Engineer: The target is a stress-response A/B barrel domain-containing protein from Thalassospira: MIRHIVLVQVPYHADLAERDNVFALLKEIALKTPGMVAFSGGRNLEKDGLHQGFTHAFTIDFIDIAAKNDYLSSLDQNNTGNRLVKLAEGGLGGILVMNMEVDPAGPAESAEPTGAERPRKLQASWG

The starting binder is a nanobody: QVQLQESGGGLVQAGGSLRLSCAASGNIEALRKLGWYRQAPGKEREFVAAIVIDGGTAYADSVKGRFTISRDNAKNTVYLQMNSLKPEDTAVYYCASLLYFYWGQGTQVTVSS

Predicted complex (target, then binder):
């Protein structure tokens, strides 16, 4: 499973309605993307610490890299990625993206599948 | 494997309502995200609605406010309540498992003017 992590620096003077609309659209597009497993997001609650100016974050779990790429393609077609860049402090400089492999929640991989093949296999890595 | 069995299609007058059902069974991971697509004659299959096991939902713009997706997790059944139907909603409606791309056989919905 791929965890797509996005941190955003939203400037203090940003239009709050546009901020909320952009994050709502990011979630909506994720929900429409086949292979999207989960979406979480919110405001950074870190105070006077290691926030490096990032005010908001969201995460999206995908079954694989292909599903993540489908999501990003949908953002481009919808122009929502450009709206996020315009919202962010300094544009692309206010956005940090990380993609990592994670283990799926729950027990589903312990049994051999009927028919001997699985469409996809998640690998978790620390290195 | 996943089995998806649609029901509830039919003929209805414009402005009417239908409720589609999809009984889903098989791999529990594949049942975490279910949804509906539709295909009108001569057109590509298009997204209608999706629901994840935690209750998150999404809709195509053309059906927002008219269609409601819901699920009964105990029965692994997904529903599409279709209200204020229009002739443009005429299509074969497919239930789908959206994480691993399993499809049902489809159910015909015909909306007459």
């Amino acid at each position: 499973m791929i965890r797509h992590i996005v941190l955003v620096q939203v400037p203090y003077h940003a239009d709050l309605a546009e901020r909320d609309n952009v994050f709502a659209l990011l979630k909506e597009i994720a929900l429409k993307t086949p292979g999207m497993v989960a979406f979480s997001g919110g405001r950074n609650l870190e105070k006077d610490g290691l926030h490096q100016g990032f005010t908001h974050a969201f995460t999206i779990d995908f079954i694989d890299i292909a599903a993540k790429n489908d999501y990003l393609s949908s953002l481009d077609q919808n122009n929502t990625g450009n709206r996020l860049v315009k919202l962010a402090e300094g544009g692309l400089g206010g956005i940090l993206v990380m993609n990592m492999e994670v283990d799926p929640a729950g027990p589903a991989e312990s049994a051999e599948p009927t028919g001997a093949e699985r469409p996809r296999k998640l690998q978790a890595s620390w290195g | 494997q996943v089995q998806l069995q649609e029901s509830g299609g039919g003929l209805v007058q414009a402005g009417g309502s239908l409720r589609l059902s999809c009984a889903a069974s098989g791999n529990i991971e594949a049942l975490r995200k279910l949804g509906w697509y539709r295909q009108a004659p001569g057109k590509e299959r298009e997204f209608v609605a999706a629901i994840v096991i935690d209750g998150g939902t999404a809709y195509a713009d053309s059906v927002k406010g008219r269609f409601t997706i819901s699920r009964d997790n105990a029965k692994n059944t997904v529903y599409l309540q279709m209200n204020s139907l229009k002739p443009e909603d005429t299509a074969v409606y497919y239930c789908a498992s959206l994480l691993y791309f399993y499809w049902g056989q489809g159910t015909q919905v015909t909306v007459s003017s």

How does it sit?

Analyst: Numbering runs sequentially along each chain, without an antibody scheme. The binder's Lys33, in CDR1, hydrogen-bonds to the backbone of target Leu31, Thr33 and Met36, where a helix runs into a loop. CDR2 and the framework meet that helix, while CDR3 lies against target Pro34, Gly35, Val37 and Ile63. Both the structures and each substitution's effect on binding are computed, not measured.

Engineer: What does Glu29→Leu do in the binder?

Analyst: It is predicted to be neutral, so the parent sequence, the best so far, stays. This CDR1 glutamate only grazes target Pro104 and Ala105, suggesting little to lose, although the mutant's pose is uncertain.

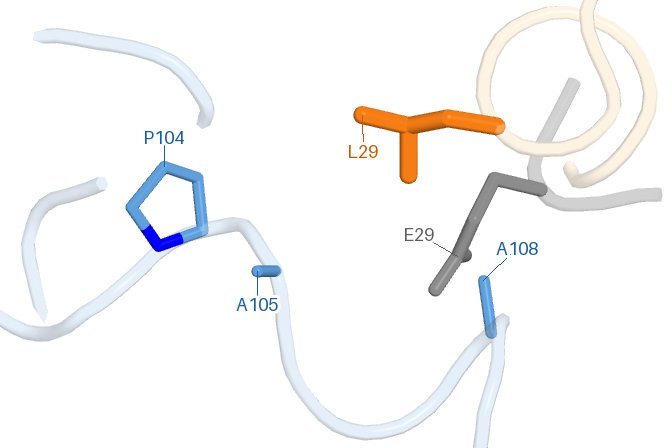
Glu29→Leu, with the old side chain gray, the new one orange, and target Pro104, Ala105 and Ala108 blue. Dashes in these pictures mark polar contacts in a single prediction; the text follows the consensus of the predictions, so the two can differ.

Engineer: And Lys33→Ala?

Analyst: This mutant is predicted to bind more weakly, and it cannot be placed reliably. A methyl group cannot replace lysine's hydrogen bonds to the target backbone, which probably explains the loss.

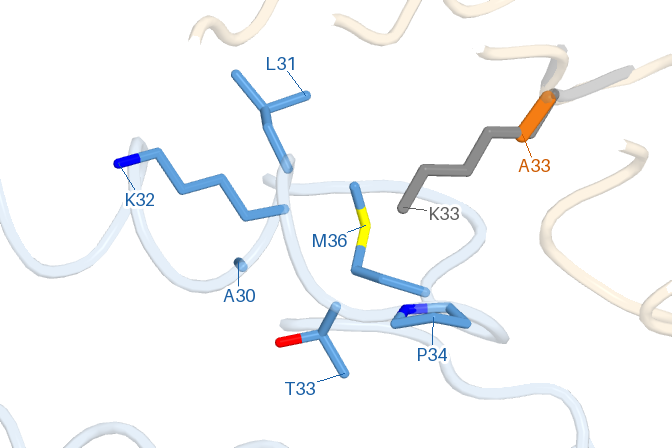
Lys33→Ala beside target Leu31, Thr33 and Met36.

Engineer: What about Tyr100→Ile in CDR3?

Analyst: It underperforms in silico. The tyrosine merely brushes target Ile63 and the mutant has no dependable pose, so the contacts do not explain why.

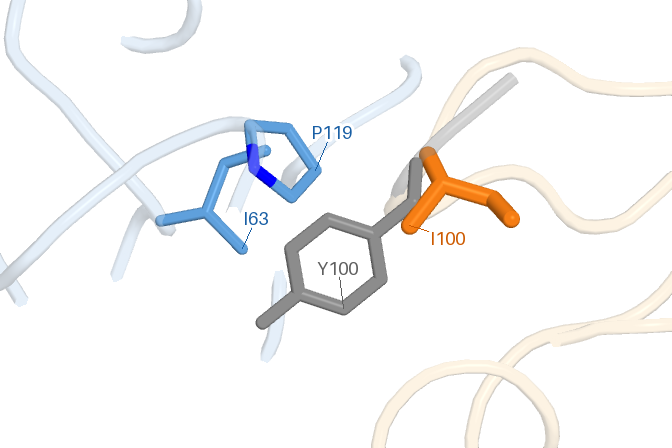
Tyr100→Ile with target Ile63 and Pro119.

Engineer: Leu98→Gly, in the same loop?

Analyst: That is predicted to be deleterious. Binder Leu98 makes a backbone-to-backbone hydrogen bond with target Gly35. Glycine could make it too, but its flexibility may loosen the loop; the new arrangement is unresolved.

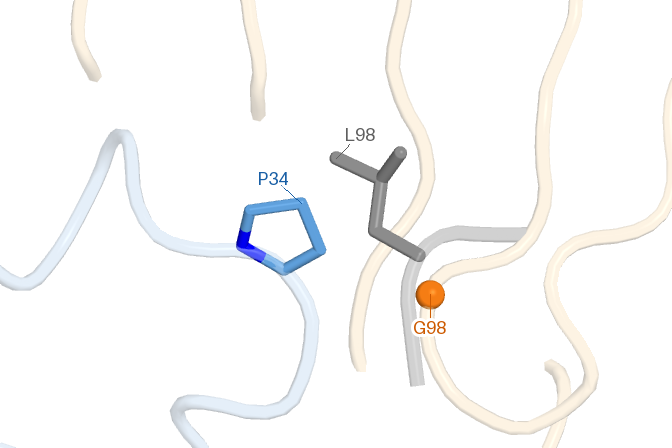
Leu98→Gly near target Pro34.

Engineer: How about Tyr59→Trp with Tyr100→Phe?

Analyst: The pair underperforms in silico. In the parent sequence, Tyr59 in CDR2 hydrogen-bonds through its backbone to target Lys32, and Tyr100 skims target Ile63. One ring grows and the other loses its hydroxyl, but the pose is uncertain and neither can be blamed alone.

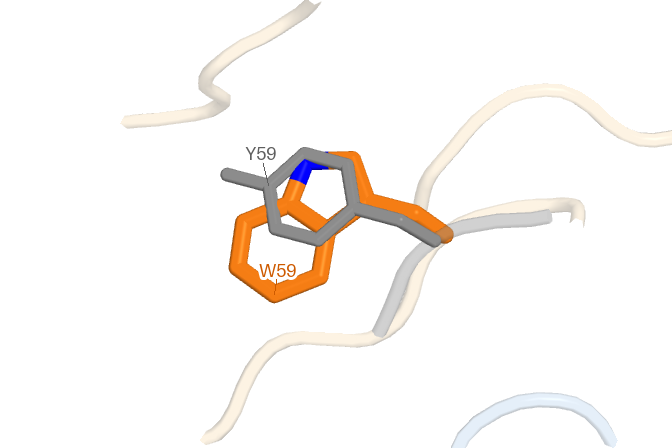
Tyr59→Trp, with no target residue near enough to draw.

Engineer: And Lys33→Thr with Tyr59→Leu?

Analyst: Weaker binding is predicted, with no clear placement. Threonine is probably too short to reach the target backbone as lysine does. Leucine could in principle keep the backbone bond to target Lys32, but its effect is not isolated.

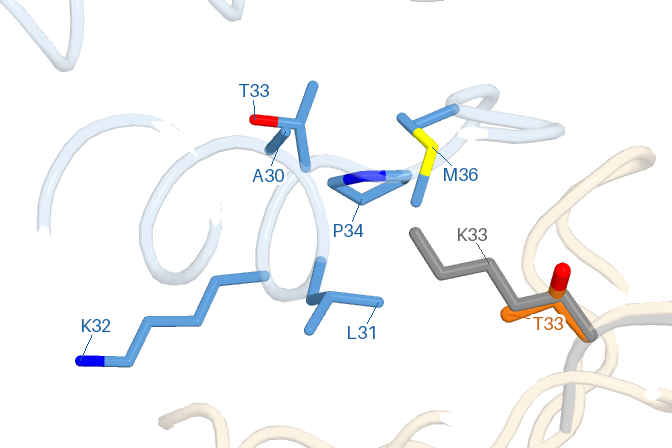
Lys33→Thr beside target Leu31, Thr33 and Met36.

Engineer: What happens with Arg32→Tyr in CDR1?

Analyst: It is predicted to be deleterious. The arginine lightly touches target Val37. A rigid ring may fit there less easily than a flexible chain, though no trustworthy pose supports that inference.

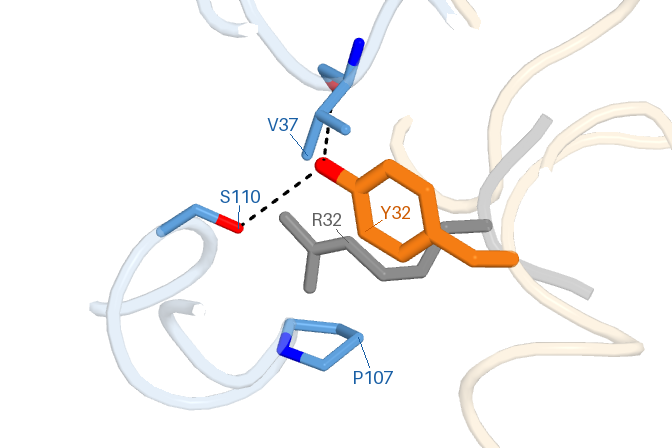
Arg32→Tyr with target Val37, Pro107 and Ser110.

Engineer: Ala58→Tyr in CDR2?

Analyst: The mutant is predicted to bind more weakly. Alanine rests against target Leu31 on the helix, where a ring may lack room. How the mutant sits is unclear.

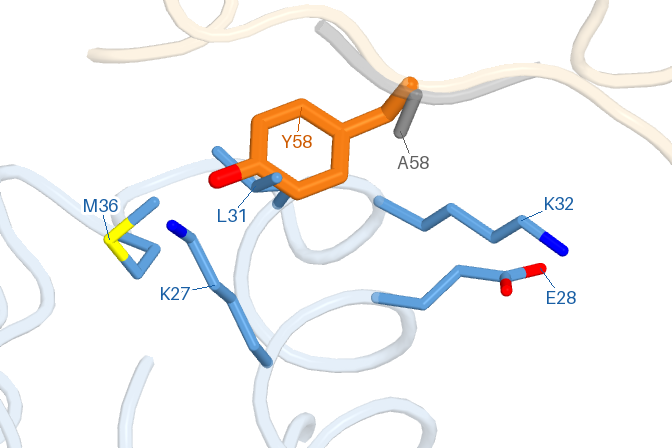
Ala58→Tyr beside target Leu31 and Lys32.

Engineer: And Leu98→Ala?

Analyst: It outperforms the parent sequence by a wide margin in silico and is carried forward. The pose shifts, and alanine only skims target residues Pro34 through Val37 and Ile63, without leucine's backbone bond to Gly35. Binder Glu29, Arg32 and Lys33 now pack against target Pro104, Val37 and Met36, respectively, while binder Leu99 and Phe101 lose their packing with target Gly35 and Pro34. Alanine may remove enough bulk for CDR1 to settle closer, without glycine's floppiness.

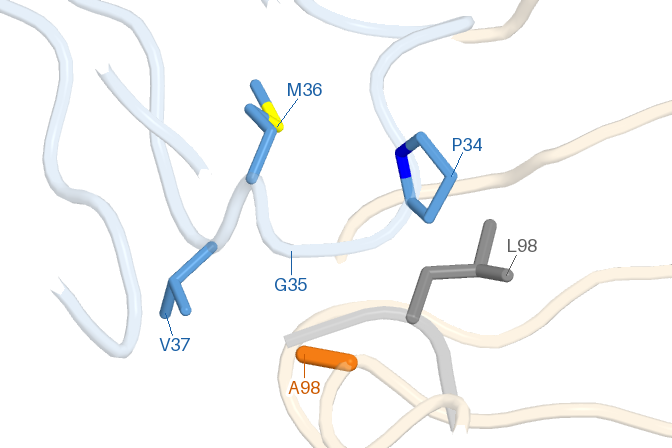
Leu98→Ala with target Pro34, Gly35, Met36 and Val37.

Engineer: On that parent sequence, what does Lys33→Ile do?

Analyst: It is predicted to be strongly deleterious, and the pose becomes doubtful. Lysine here bonds to the backbone of target Leu31 and Thr33 and leans on Met36. Isoleucine offers hydrocarbon for packing but no side-chain hydrogen-bond donor.

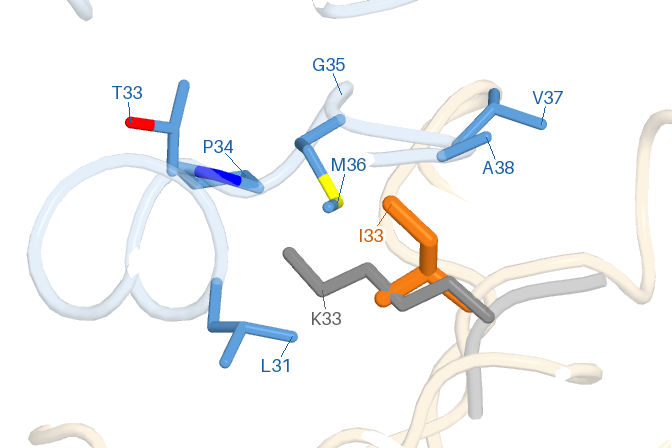
Lys33→Ile near target Leu31, Thr33 and Met36.

Engineer: Thr57→Gly together with Ala58→Met?

Analyst: Much weaker binding is predicted. Binder Thr57 grazes target Leu31, and Ala58 nestles against target Leu31 and Lys32. Methionine may crowd the helix, or glycine may slacken CDR2; with two substitutions and no reliable pose, the cause stays open.

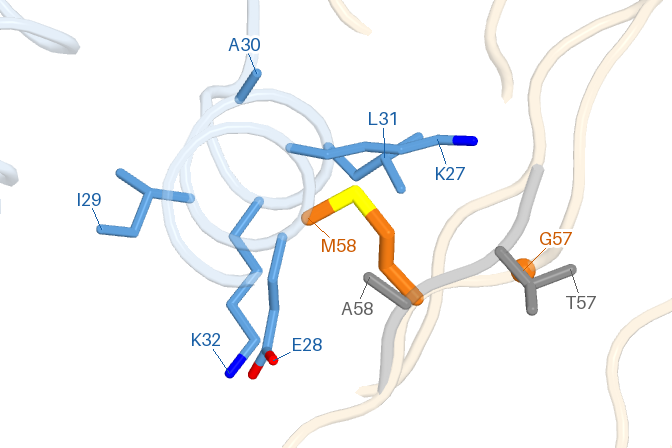
Thr57→Gly and Ala58→Met beside target Leu31 and Lys32.

Engineer: What about Lys33→Gln?

Analyst: It underperforms badly in silico and has no settled placement. Glutamine can donate hydrogen bonds, but it is shorter than lysine and uncharged. The backbone carbonyls of target Leu31 and Thr33 seem to favor lysine's reach and positive charge.

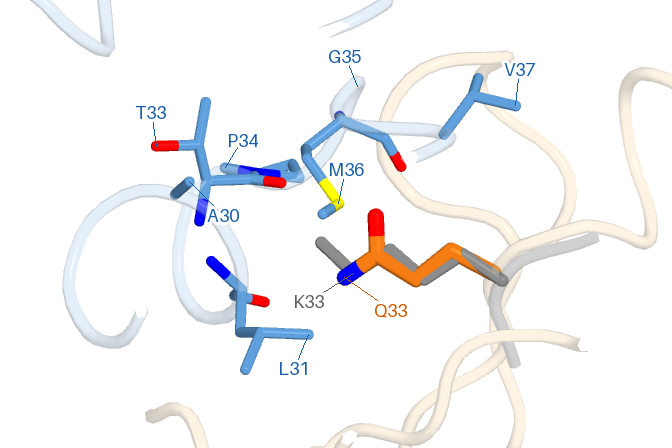
Lys33→Gln with target Leu31, Thr33 and Met36.

Engineer: Gly56→Asp in CDR2?

Analyst: This is predicted to be beneficial and joins the parent sequence. Glycine hardly reaches target Leu31, whereas aspartate packs against target Lys27 and Leu31 and forms a salt bridge with that lysine. Pairing with the helix's charge plausibly drives the gain. Binder Tyr100 also picks up packing against target Asp64.

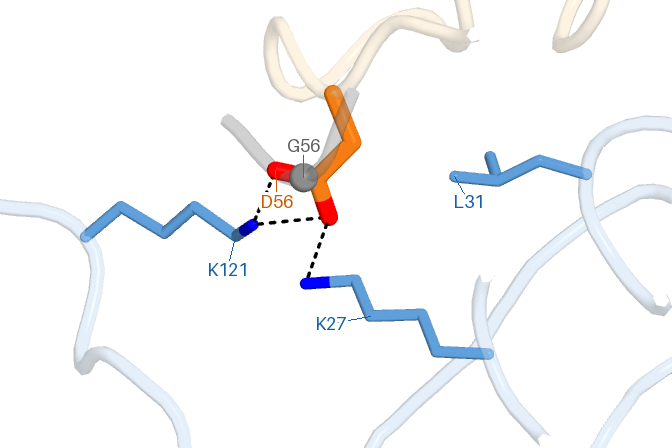
Gly56→Asp with target Lys27, Leu31 and Lys121.

Engineer: And Val52→Thr with Tyr100→Arg?

Analyst: The mutant is predicted to bind more tightly, and both substitutions are kept. In CDR2, valine contacts target Leu31 and Met36, while threonine retains only Met36. The tyrosine lies against target Pro34, Gly35, Ile63 and Asp64, hydrogen-bonding to the last; arginine keeps Pro34 and makes a salt bridge with Asp64. Binder Lys33 also regains its bond to the backbone of target Met36, and binder Lys64 no longer sits near the like-charged target Lys32. The new charge pair may help, but neither substitution can take sole credit.

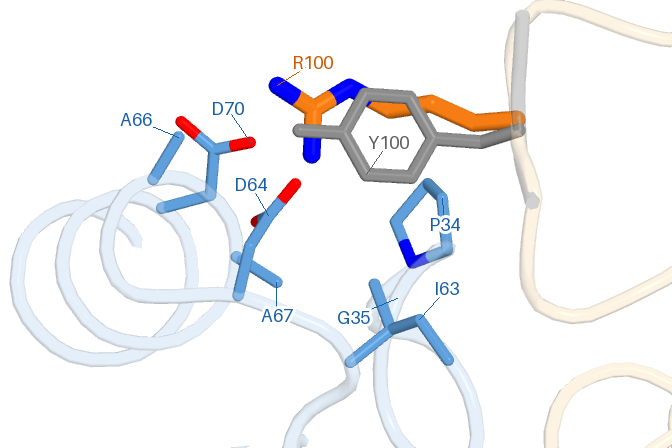
Tyr100→Arg with target Pro34, Gly35, Ile63 and Asp64.

Engineer: How does Arg32→Lys with Ala50→Ser fare?

Analyst: It is predicted to be strongly deleterious. The arginine rests on target Val37, and the alanine, in CDR2, brushes target Leu31. Lysine keeps the charge but lacks arginine's broad, flat tip. That may matter, though serine could contribute and the new contacts are unknown.

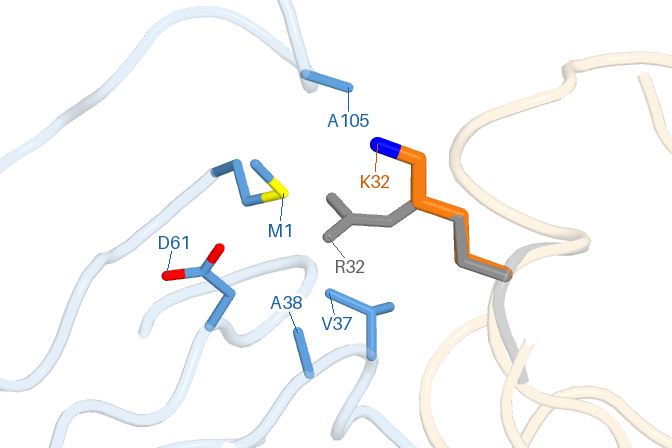
Arg32→Lys near target Val37, Ala38 and Asp61.

Engineer: What does Ala58→Tyr do in the current parent sequence?

Analyst: It is predicted to bind much more weakly, again without a credible pose. Alanine fits against target Leu31 and Lys32, and the repeated loss suggests little space there.

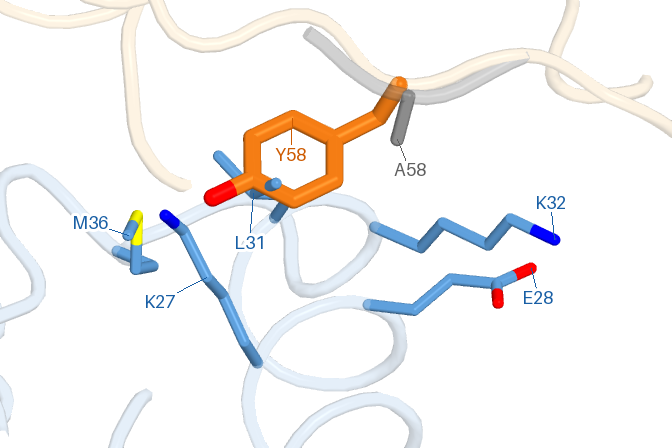
Ala58→Tyr with target Glu28, Leu31 and Lys32.

Engineer: And Glu29→Val?

Analyst: The prediction is neutral, so glutamate stays. It now contacts target Pro104 and Ala105 and hydrogen-bonds to the latter's backbone. Valine keeps only the Pro104 contact, suggesting that the hydrogen bond adds little.

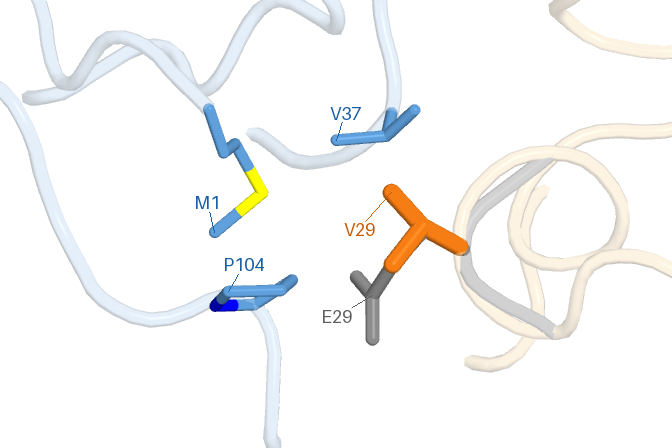
Glu29→Val with target Met1, Val37 and Pro104.

Engineer: Arg32→Gly?

Analyst: It underperforms severely in silico. Arginine's packing against target Val37 disappears, and glycine makes no lasting contact. The pose shifts: binder Glu29 loses target Pro104 and Ala105, while binder Ala98 and Leu99 meet target Val37 and binder Phe101 meets target Pro34. Those gains apparently cannot compensate, so arginine may help hold CDR1 in place.

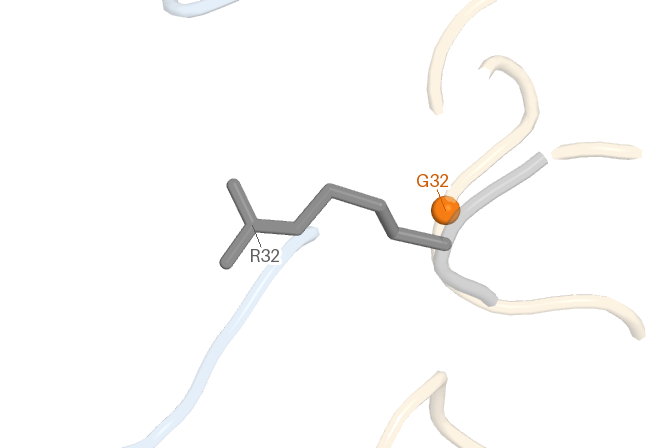
Arg32→Gly, with no target residue close enough to show.

Engineer: Which design comes out best overall?

Analyst: The one carrying Val52→Thr, Gly56→Asp, Leu98→Ala and Tyr100→Arg. Its interface is modelled with confidence, and it far outperforms the starting design in silico.

Its sequence is: QVQLQESGGGLVQAGGSLRLSCAASGNIEALRKLGWYRQAPGKEREFVAAITIDGDTAYADSVKGRFTISRDNAKNTVYLQMNSLKPEDTAVYYCASALRFYWGQGTQVTVSS

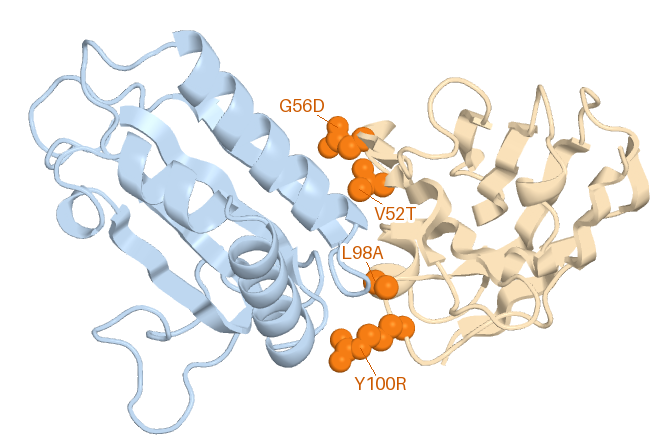
The final complex, with the target pale blue, the binder pale orange and the substituted side chains as orange spheres.

Engineer: What does this target want from a binder?

Analyst: The predictions favor a lysine at binder position 33 that reaches the backbone of target Leu31, Thr33 and Met36, with binder Arg32 lying against target Val37. They favor alanine at binder position 58, against the helix, and at 98, against the loop. Around that core they favor complementary charges: binder Asp56 for target Lys27, and binder Arg100 for target Asp64, though Arg100 appears only together with Thr52. Binder position 29 tolerates leucine or valine. The predictions argue against replacing the binder's Lys33 or Arg32, adding bulk at 58, or trimming 98 all the way to glycine.